# Substitutions in a minibinder against a Bacillales TetR/AcrR regulator

The target was a TetR/AcrR family transcriptional regulator from Bacillales.

Target sequence: MTPMNDEQLEKIRNDRKQQIITAALRTFAENGIRLTKIGMIAAEAGVSHGLVYHYFESKEEVLHESLAWAMEGADELFREVGALPLAPLEKVKTFVKFALTEGNSDVFRVIQHVLRFGGAPEKTMTLIREGSEIYAKELFPLIAAGQADGSIVGGDPQELLELLLTVLSGVLMEGDREWWSRNLDRKVDLLLRMLAA

Starting binder sequence: SEEEEYEYMQKALEKLRRQVSKEVFDAVEAVKNEVFEQLKAKGYTDKRAEIEAIGVVLYLARIAQARGIKFSKEIGRAWVKELLGQ

Here is the predicted structure of the unmutated complex.
């Protein structure tokens, strides 16, 4: 039996932590923060209650660490989408499709739950506010570029951005998830005609 | 700057290499190279084509992870066509 090296041990530890984080985000997204208990997260992750506590001291720590991980992922996502060989409107559509895709939408719904209903410590609220600013900062240039290439309607690009984000928030919190998951690409194309010139 | 973007994307690709199996990363790299050649054929510079090809495969790897799907060359090629409207 060959002993594992530090890199192999770190990968296994990270995989287990990510498994719990993913389950936590789904559980928070479905139940909100206040009603979610550690045991629910453990059940969703398919792990023991004790294993969750091996990585996290509390529900609040699970929430914070999960959102911190998601914040890091958001920066990466915008870099990836920004690099795509697509026109600006198509990059906006790609982001919207990602945000509404089953699984991906959990982090966005958790953020909306916290913003609407609370249940997070102040350091976590600060993290969420910073994350929300990233979306506005990264989407604004895409809207402006689409206006410059003629594919997005004229007008105040800040107002168009605010309209888009308002609609996305509504879909995430009020939309039927199963309905949106069916033919998502076509539905997002239809929705984003609100921006099309 | 484009140089900063290039360095970022190269580091992001190396990060993925450390996170997935060799089999998965070899598939990612094969699809990246195919996208790179497609962009070069459209007149992109080497640096621009590399940046954008990495962006494509990192985004698709993210989708595969979210769906619990093992990234393969076949899946990657199909998803590139869907993503880029080919």
């Amino acid at each position: 039996m060959t002993p594992m090296n530090d890199e192999q041990l770190e990968k296994i530890r990270n995989d287990r932590k990510q498994q719990i984080i993913t389950a936590a985000l789904r559980t928070f997204a479905e139940n909100g923060i206040r009603l979610t208990k550690i045991g629910m997260i453990a059940a969703e992750a398919g792990v023991s209650h004790g294993l969750v506590y091996h990585y996290f001291e509390s529900k609040e720590e699970v929430l914070h660490e999960s959102l911190a991980w998601a914040m890091e992922g958001a920066d990466e996502l915008f870099r990836e989408v920004g690099a795509l060989p697509l026109a600006p409107l198509e990059k906006v559509k790609t982001f919207v499709k990602f945000a509404l895709t089953e699984g991906n939408s959990d982090v966005f719904r958790v953020i909306q739950h916290v913003l609407r209903f609370g249940g997070a410590p102040e350091k976590t609220m600060t993290l969420i506010r910073e994350g929300s600013e990233i979306y506005a900062k990264e989407l604004f240039p895409l809207i402006a570029a689409g206006q410059a290439d003629g594919s997005i309607v004229g007008g105040d690009p800040q107002e168009l951005l605010e309209l888009l984000l308002t609609v996305l928030s509504g879909v995430l919190m009020e939309g039927d998830r199963e309905w949106w998951s069916r033919n998502l690409d076509r539905k997002v194309d239809l929705l984003l005609r609100m921006l099309a010139a | 700057s484009e140089e900063e973007e290039y360095e970022y994307m190269q580091k992001a690709l190396e990060k993925l290499r450390r996170q997935v199996s060799k089999e998965v990363f070899d598939a990612v790299e094969a699809v990246k190279n195919e996208v790179f050649e497609q962009l070069k054929a459209k007149g992109y510079t080497d640096k621009r084509a590399e940046i954008e090809a990495i962006g494509v495969v990192l985004y698709l790897a993210r989708i595969a992870q979210a769906r619990g799907i093992k990234f393969s060359k076949e899946i990657g090629r199909a998803w590139v066509k869907e993503l880029l409207g080919q």

All structures and effects on binding described here were predicted by computation, not measured.

## 1. I63V

Binder I63, in helix 3, rested against target F98. With valine in its place, the variant ranked worse, and the starting sequence remained the working design. V63 made no consistent contact with the target. Valine is one carbon smaller than isoleucine and probably filled the space beside the aromatic ring less well.

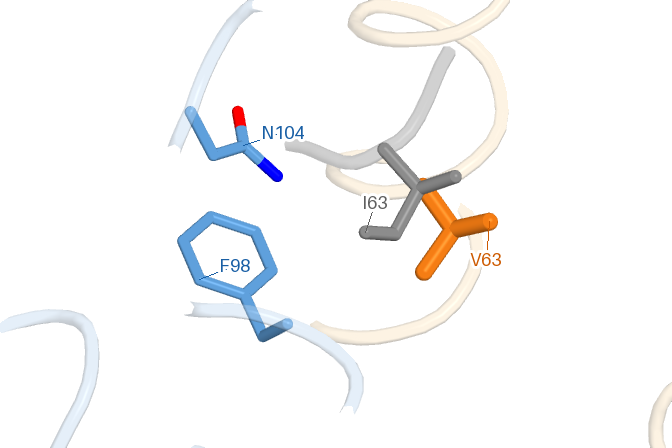
Binder I63V near target F98 and N104, with the old side chain in gray, the new one in orange and target residues in blue. The close-ups each come from a single predicted structure, whose polar contacts are dashed; the discussion ignores those that don't recur across predictions.

## 2. L84W

Binder L84, in helix 4, lay against the target loop residues P85 and L86. Substituting tryptophan sent computed binding sharply down, and the change was dropped. The binder could no longer be placed reliably. The rigid indole may have been too large for a site that had accommodated leucine.

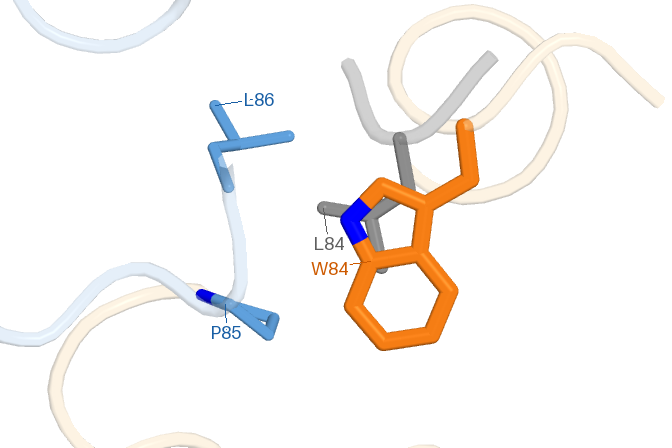
Binder L84W overlaid on the working design's pose, beside target P85 and L86.

## 3. R62A and L84F

Binder R62, in helix 3, formed salt bridges with target E76 and E80 and leaned on L77 and F98, while binder L84 touched target P85 and L86. With alanine and phenylalanine in their respective places, predicted binding was far weaker, and neither was kept. No dependable pose emerged. Alanine lacks arginine's charge and reach, and phenylalanine adds bulk by the loop, so either could have been responsible.

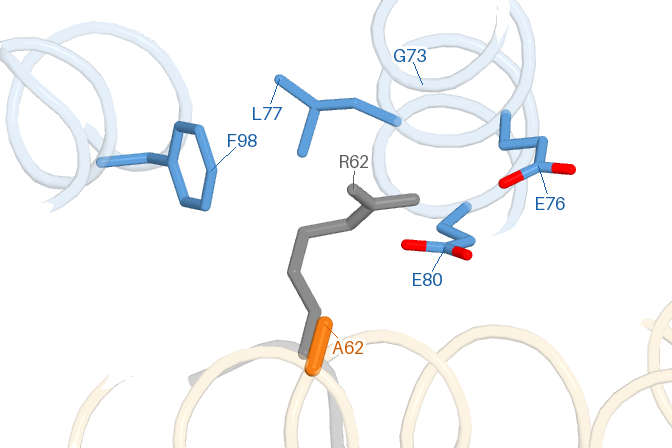
Binder R62A overlaid on the working design's pose, with target E76, L77, E80 and F98.

## 4. I54S and G55A

Both substitutions fell in binder helix 3, where I54 had no regular target contact and G55 only grazed target E80, A83 and L84. The modelled interface improved, and this variant became the working design.

S54 likewise made no lasting contact, but A55 settled against target E80 and A83, while binder E52 lost touch with A83. Alanine's methyl group plausibly filled a small gap, and alanine also favors a helix more than glycine does. The gain belonged to the pair, however, since neither substitution was tested alone.

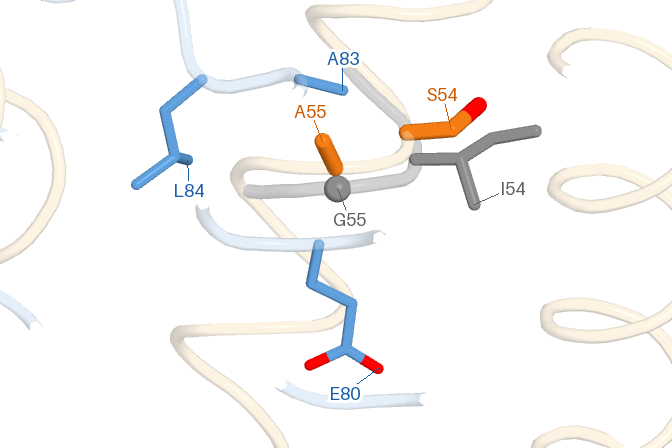
Binder G55A and I54S, with target E80, A83 and L84.

## 5. V56F

Binder V56, in helix 3, nestled against target L84 and P85. The phenylalanine variant ranked far worse and was set aside. Its position on the target was uncertain. A compact valine evidently fitted against this loop, and an aromatic ring probably needed more room than was available.

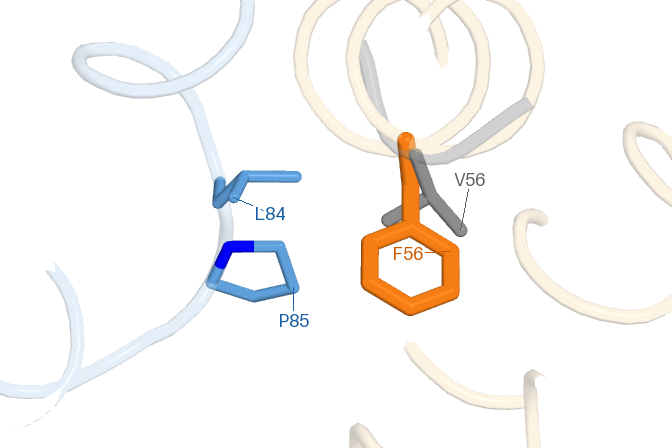
Binder V56F overlaid on the working design's pose, next to target L84 and P85.

## 6. E5A

Binder E5, in helix 1, only brushed target A83. Replacing it with alanine was predicted to boost binding, so the working design now carried E5A, I54S and G55A.

A5 had no persistent target contact. Elsewhere, binder R67 in helix 3 came up against target E102 and formed a salt bridge with it. Removing a negative charge may have eased the approach to an acidic target surface, though the contacts did not show how this led to the new bridge.

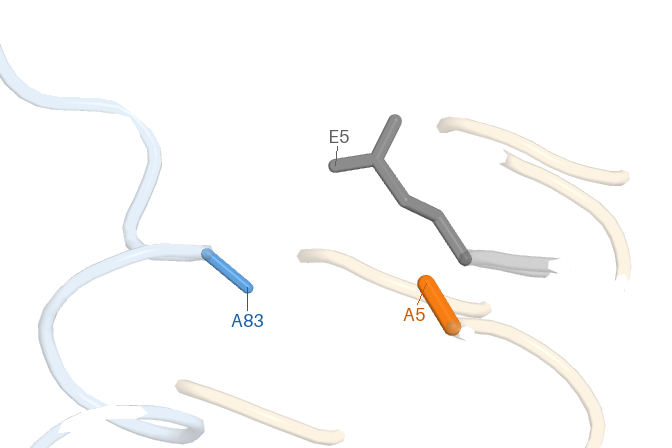
Binder E5A, with target A83.

## 7. R48Q and I63V

In binder helix 3, R48 had no stable contact with the target and I63 touched target F98. Changing them to glutamine and valine made predicted binding weaker, and both were discarded.

Q48 stayed out of the interface. V63 reached F98 this time, but binder R67 lost its contact and salt bridge with target E102. Both valine variants had thus ranked worse, suggesting that isoleucine supported this end of the interface better, although R48Q may also have contributed.

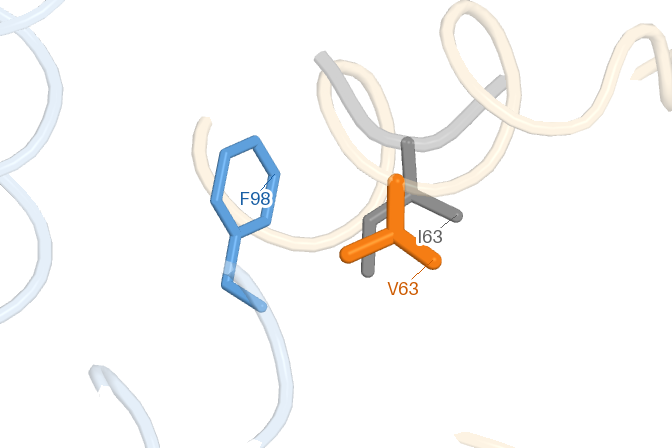
Binder I63V, with target F98.

## 8. Q65K

Binder Q65, in helix 3, did not consistently touch the target. Computed binding was essentially unchanged with lysine, and the working design kept glutamine. K65 found no regular partner either, so its added positive charge apparently had little to act on.

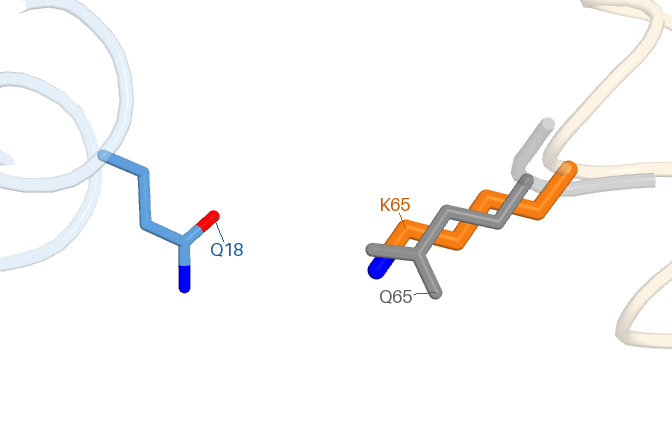
Binder Q65K, with target Q18.

## 9. Y8W and Y59Q

Binder Y8, in helix 1, lay along target R79, and binder Y59, in helix 3, sat among target L77, V81, T94 and F98. With tryptophan at 8 and glutamine at 59, the modelled interface deteriorated severely, and the pair was dropped.

No reliable binding mode remained. A smaller, polar glutamine would be a poor replacement for a ring covering a largely hydrophobic patch. That seemed the likelier cause, but Y8W was not tested separately.

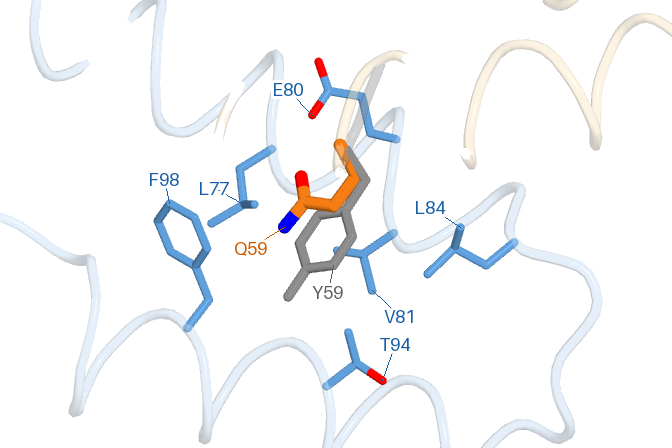
Binder Y59Q overlaid on the working design's pose, among target L77, V81, T94 and F98.

## 10. Y8L and A55I

Binder Y8 contacted target R79, and binder A55 fitted against target E80 and A83. Leucine at 8 together with isoleucine at 55 was predicted to diminish binding greatly, so neither was carried forward. The complex could not be modelled with confidence. Branched isoleucine may have held helix 3 away from the target helix, though the effect of Y8L could not be separated.

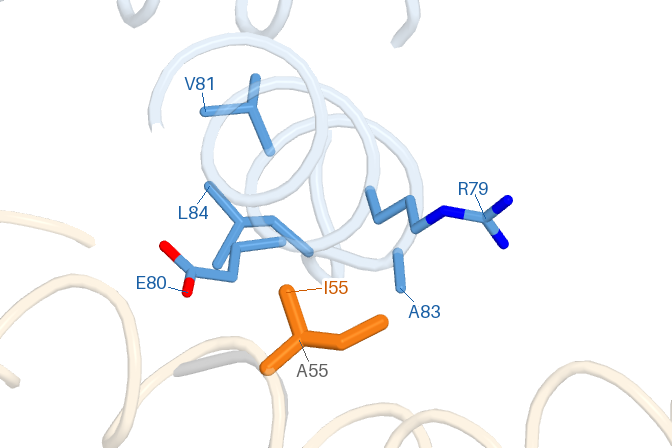
Binder A55I overlaid on the working design's pose, near target E80, A83 and L84.

## 11. A55L and L58F

Binder A55 touched target E80 and A83, and binder L58, a helical turn away, also met E80. When they became leucine and phenylalanine, computed binding fell steeply, and the working design stayed as it was. The binder had no well-defined placement. Both substitutions added bulk over the same target residue, and either or both could have crowded it.

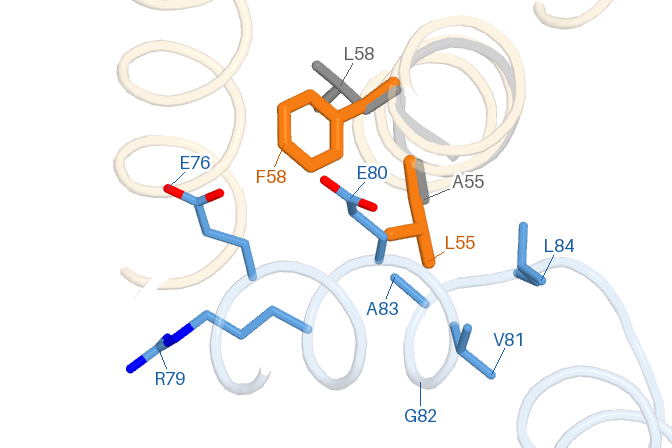
Binder A55L and L58F overlaid on the working design's pose, with target E76, R79, E80 and A83.

## 12. Y8F and A55Q

This variant put phenylalanine at binder Y8, which lay against target R79, and glutamine at binder A55, which met target E80 and A83. It ranked far worse and was not retained.

Again the pose was unresolved. Y8F removed only a hydroxyl, whereas A55Q added a much longer side chain. Isoleucine, leucine and glutamine at 55 had now all accompanied large losses, pointing to a size limit, although each came with a second substitution.

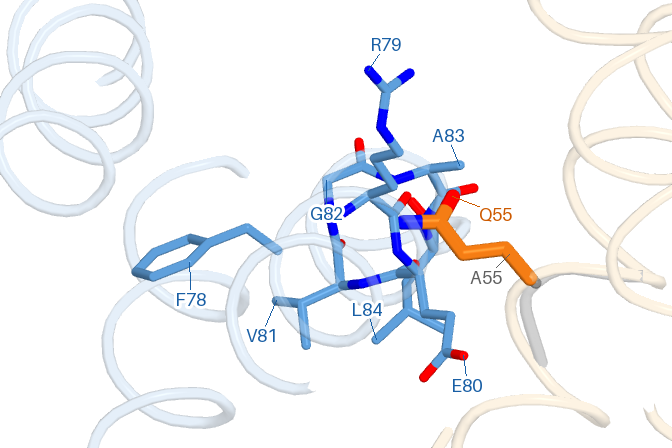
Binder A55Q overlaid on the working design's pose, near target E80, A83 and L84.

## 13. E52L and R62N

Binder E52, in helix 3, touched target P85, while binder R62 bridged to target E76 and E80 and lay against L77 and F98. Predicted binding was much weaker with leucine at 52 and asparagine at 62, and both were rejected.

The prediction gave no trustworthy arrangement of the chains. Short, neutral asparagine could not have reproduced arginine's salt bridges, which offered an explanation without ruling out harm from E52L.

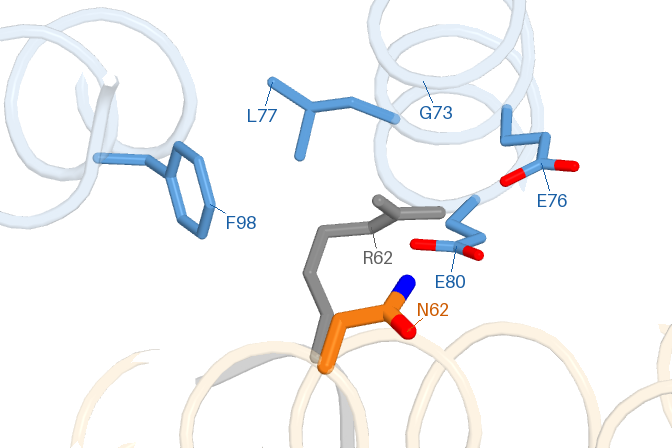
Binder R62N overlaid on the working design's pose, with target E76, L77, E80 and F98.

## 14. L84F

Binder L84, the helix 4 contact with target P85 and L86, was changed to phenylalanine on its own. The modelled interface deteriorated markedly, and leucine was kept.

F84 still touched P85 but no longer L86. Binder Y59 also lost target F98, and binder R67 lost target E102. The ring probably disturbed the seating of the binder well beyond the loop. This agreed with the tryptophan result and suggested that the loss in variant 3 need not have come from R62A alone.

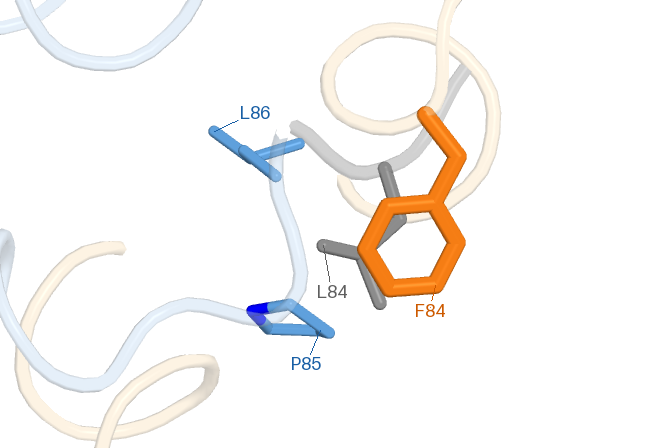
Binder L84F, with target P85 and L86.

## 15. Y8N

Binder Y8, lying against target R79, became asparagine. The variant ranked about the same, and tyrosine stayed in the working design. N8 maintained the contact with R79, so an aromatic ring appeared unnecessary here. That tolerance made the substitutions at 59 and 55 the stronger suspects in variants 9, 10 and 12.

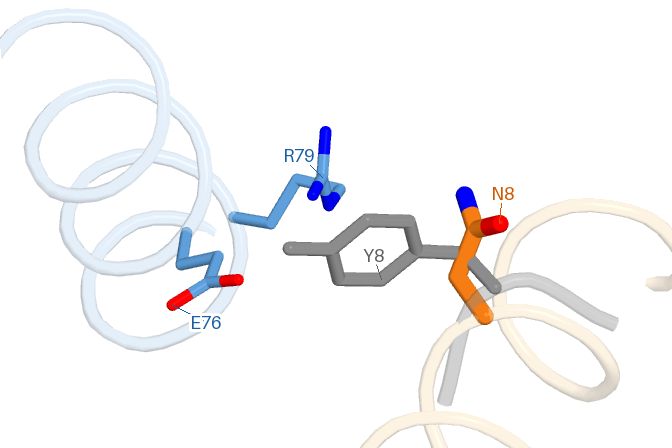
Binder Y8N, with target E76 and R79.

## 16. Y44W

Binder Y44, in the loop between helices 2 and 3, made only glancing contact with target P85. Tryptophan there was predicted to diminish binding substantially and was not adopted.

The binder shifted, with W44 lying against target G170 and E174. Binder L39 and V56 lost target P85, and binder Y59 lost target F98. The larger ring seemed to favor a different placement, whose new contacts did not make up for those given up.

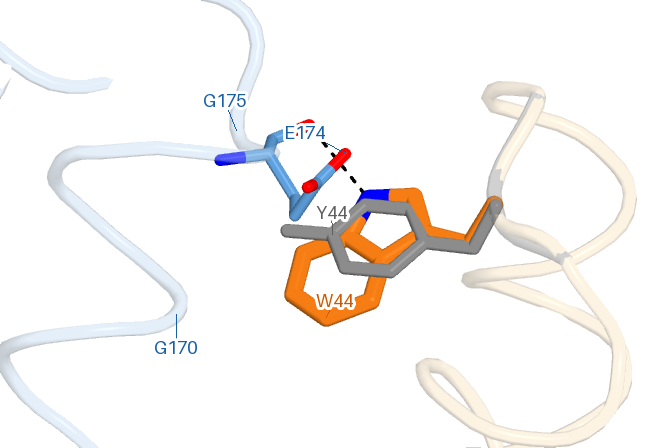
Binder Y44W near target G170, E174 and G175, with the earlier binder overlaid on the new pose.

## 17. R62K and L83Y

Binder R62 paired with target E76 and E80 and touched L77 and F98, while binder L83, in helix 4, rested on target L84. With lysine at 62 and tyrosine at 83, computed binding went far down, and neither was kept.

No convincing pose was found. Lysine preserves the charge but lacks arginine's broad guanidinium group, which can engage two carboxylates at once. Tyrosine may also have crowded the target loop, so the cause remained unresolved.

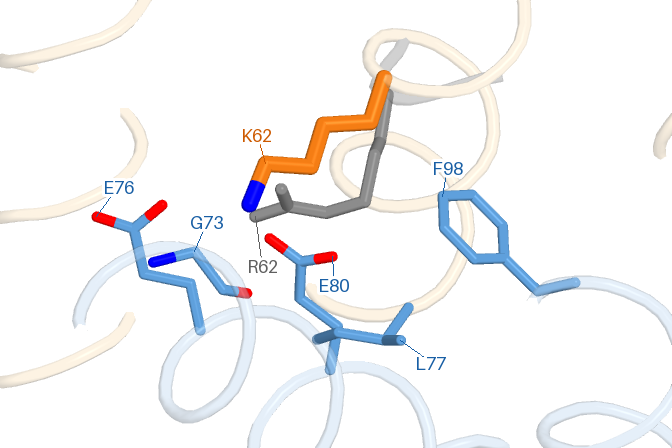
Binder R62K overlaid on the working design's pose, with target E76, L77, E80 and F98.

## The best design and what the predictions favored

The best design was variant 6, carrying E5A, I54S and G55A. It ranked far better than the start and had a confidently predicted interface.

Final binder sequence: SEEEAYEYMQKALEKLRRQVSKEVFDAVEAVKNEVFEQLKAKGYTDKRAEIEASAVVLYLARIAQARGIKFSKEIGRAWVKELLGQ

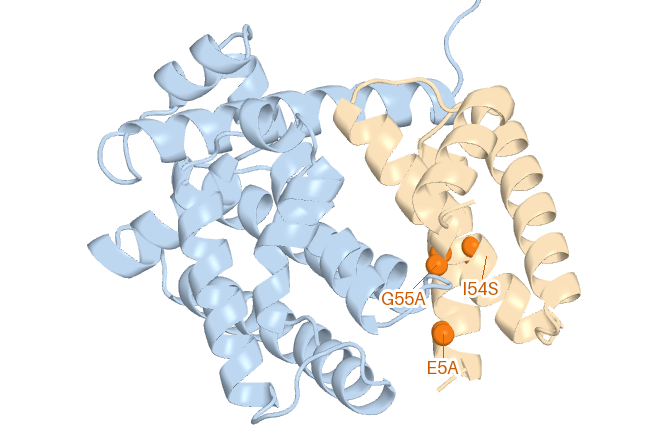
The final complex, with the target in pale blue, the binder in pale orange and side chains that differ from the start as orange spheres.

The predictions favored a binder whose helix 3 combined hydrophobic contacts with well-placed positive charges. Binder Y59 covered target L77, V81, T94 and F98, with isoleucine preferred to valine at 63 beside it. Binder R62 bridged to target E76 and E80, K15 to E72 and E76, and R67 to E102. Every variant replacing Y59 or R62 ranked far worse, though always with a second substitution present.

Against target E80 and A83, the favored design had a small alanine at binder 55, paired with serine at 54 and flanked by L58. The target's L84–P85–L86 loop was best served by aliphatic side chains at binder L39, V56, L83 and L84, with E52 alongside. Alanine was preferred to glutamate at binder 5, while position 8 tolerated asparagine and position 65 lysine.

The clearest thing to avoid was added aromatic bulk around that target loop: V56F, L84F, L84W and Y44W each greatly weakened predicted binding on their own. The paired variants also argued, less directly, against anything larger than alanine at binder 55.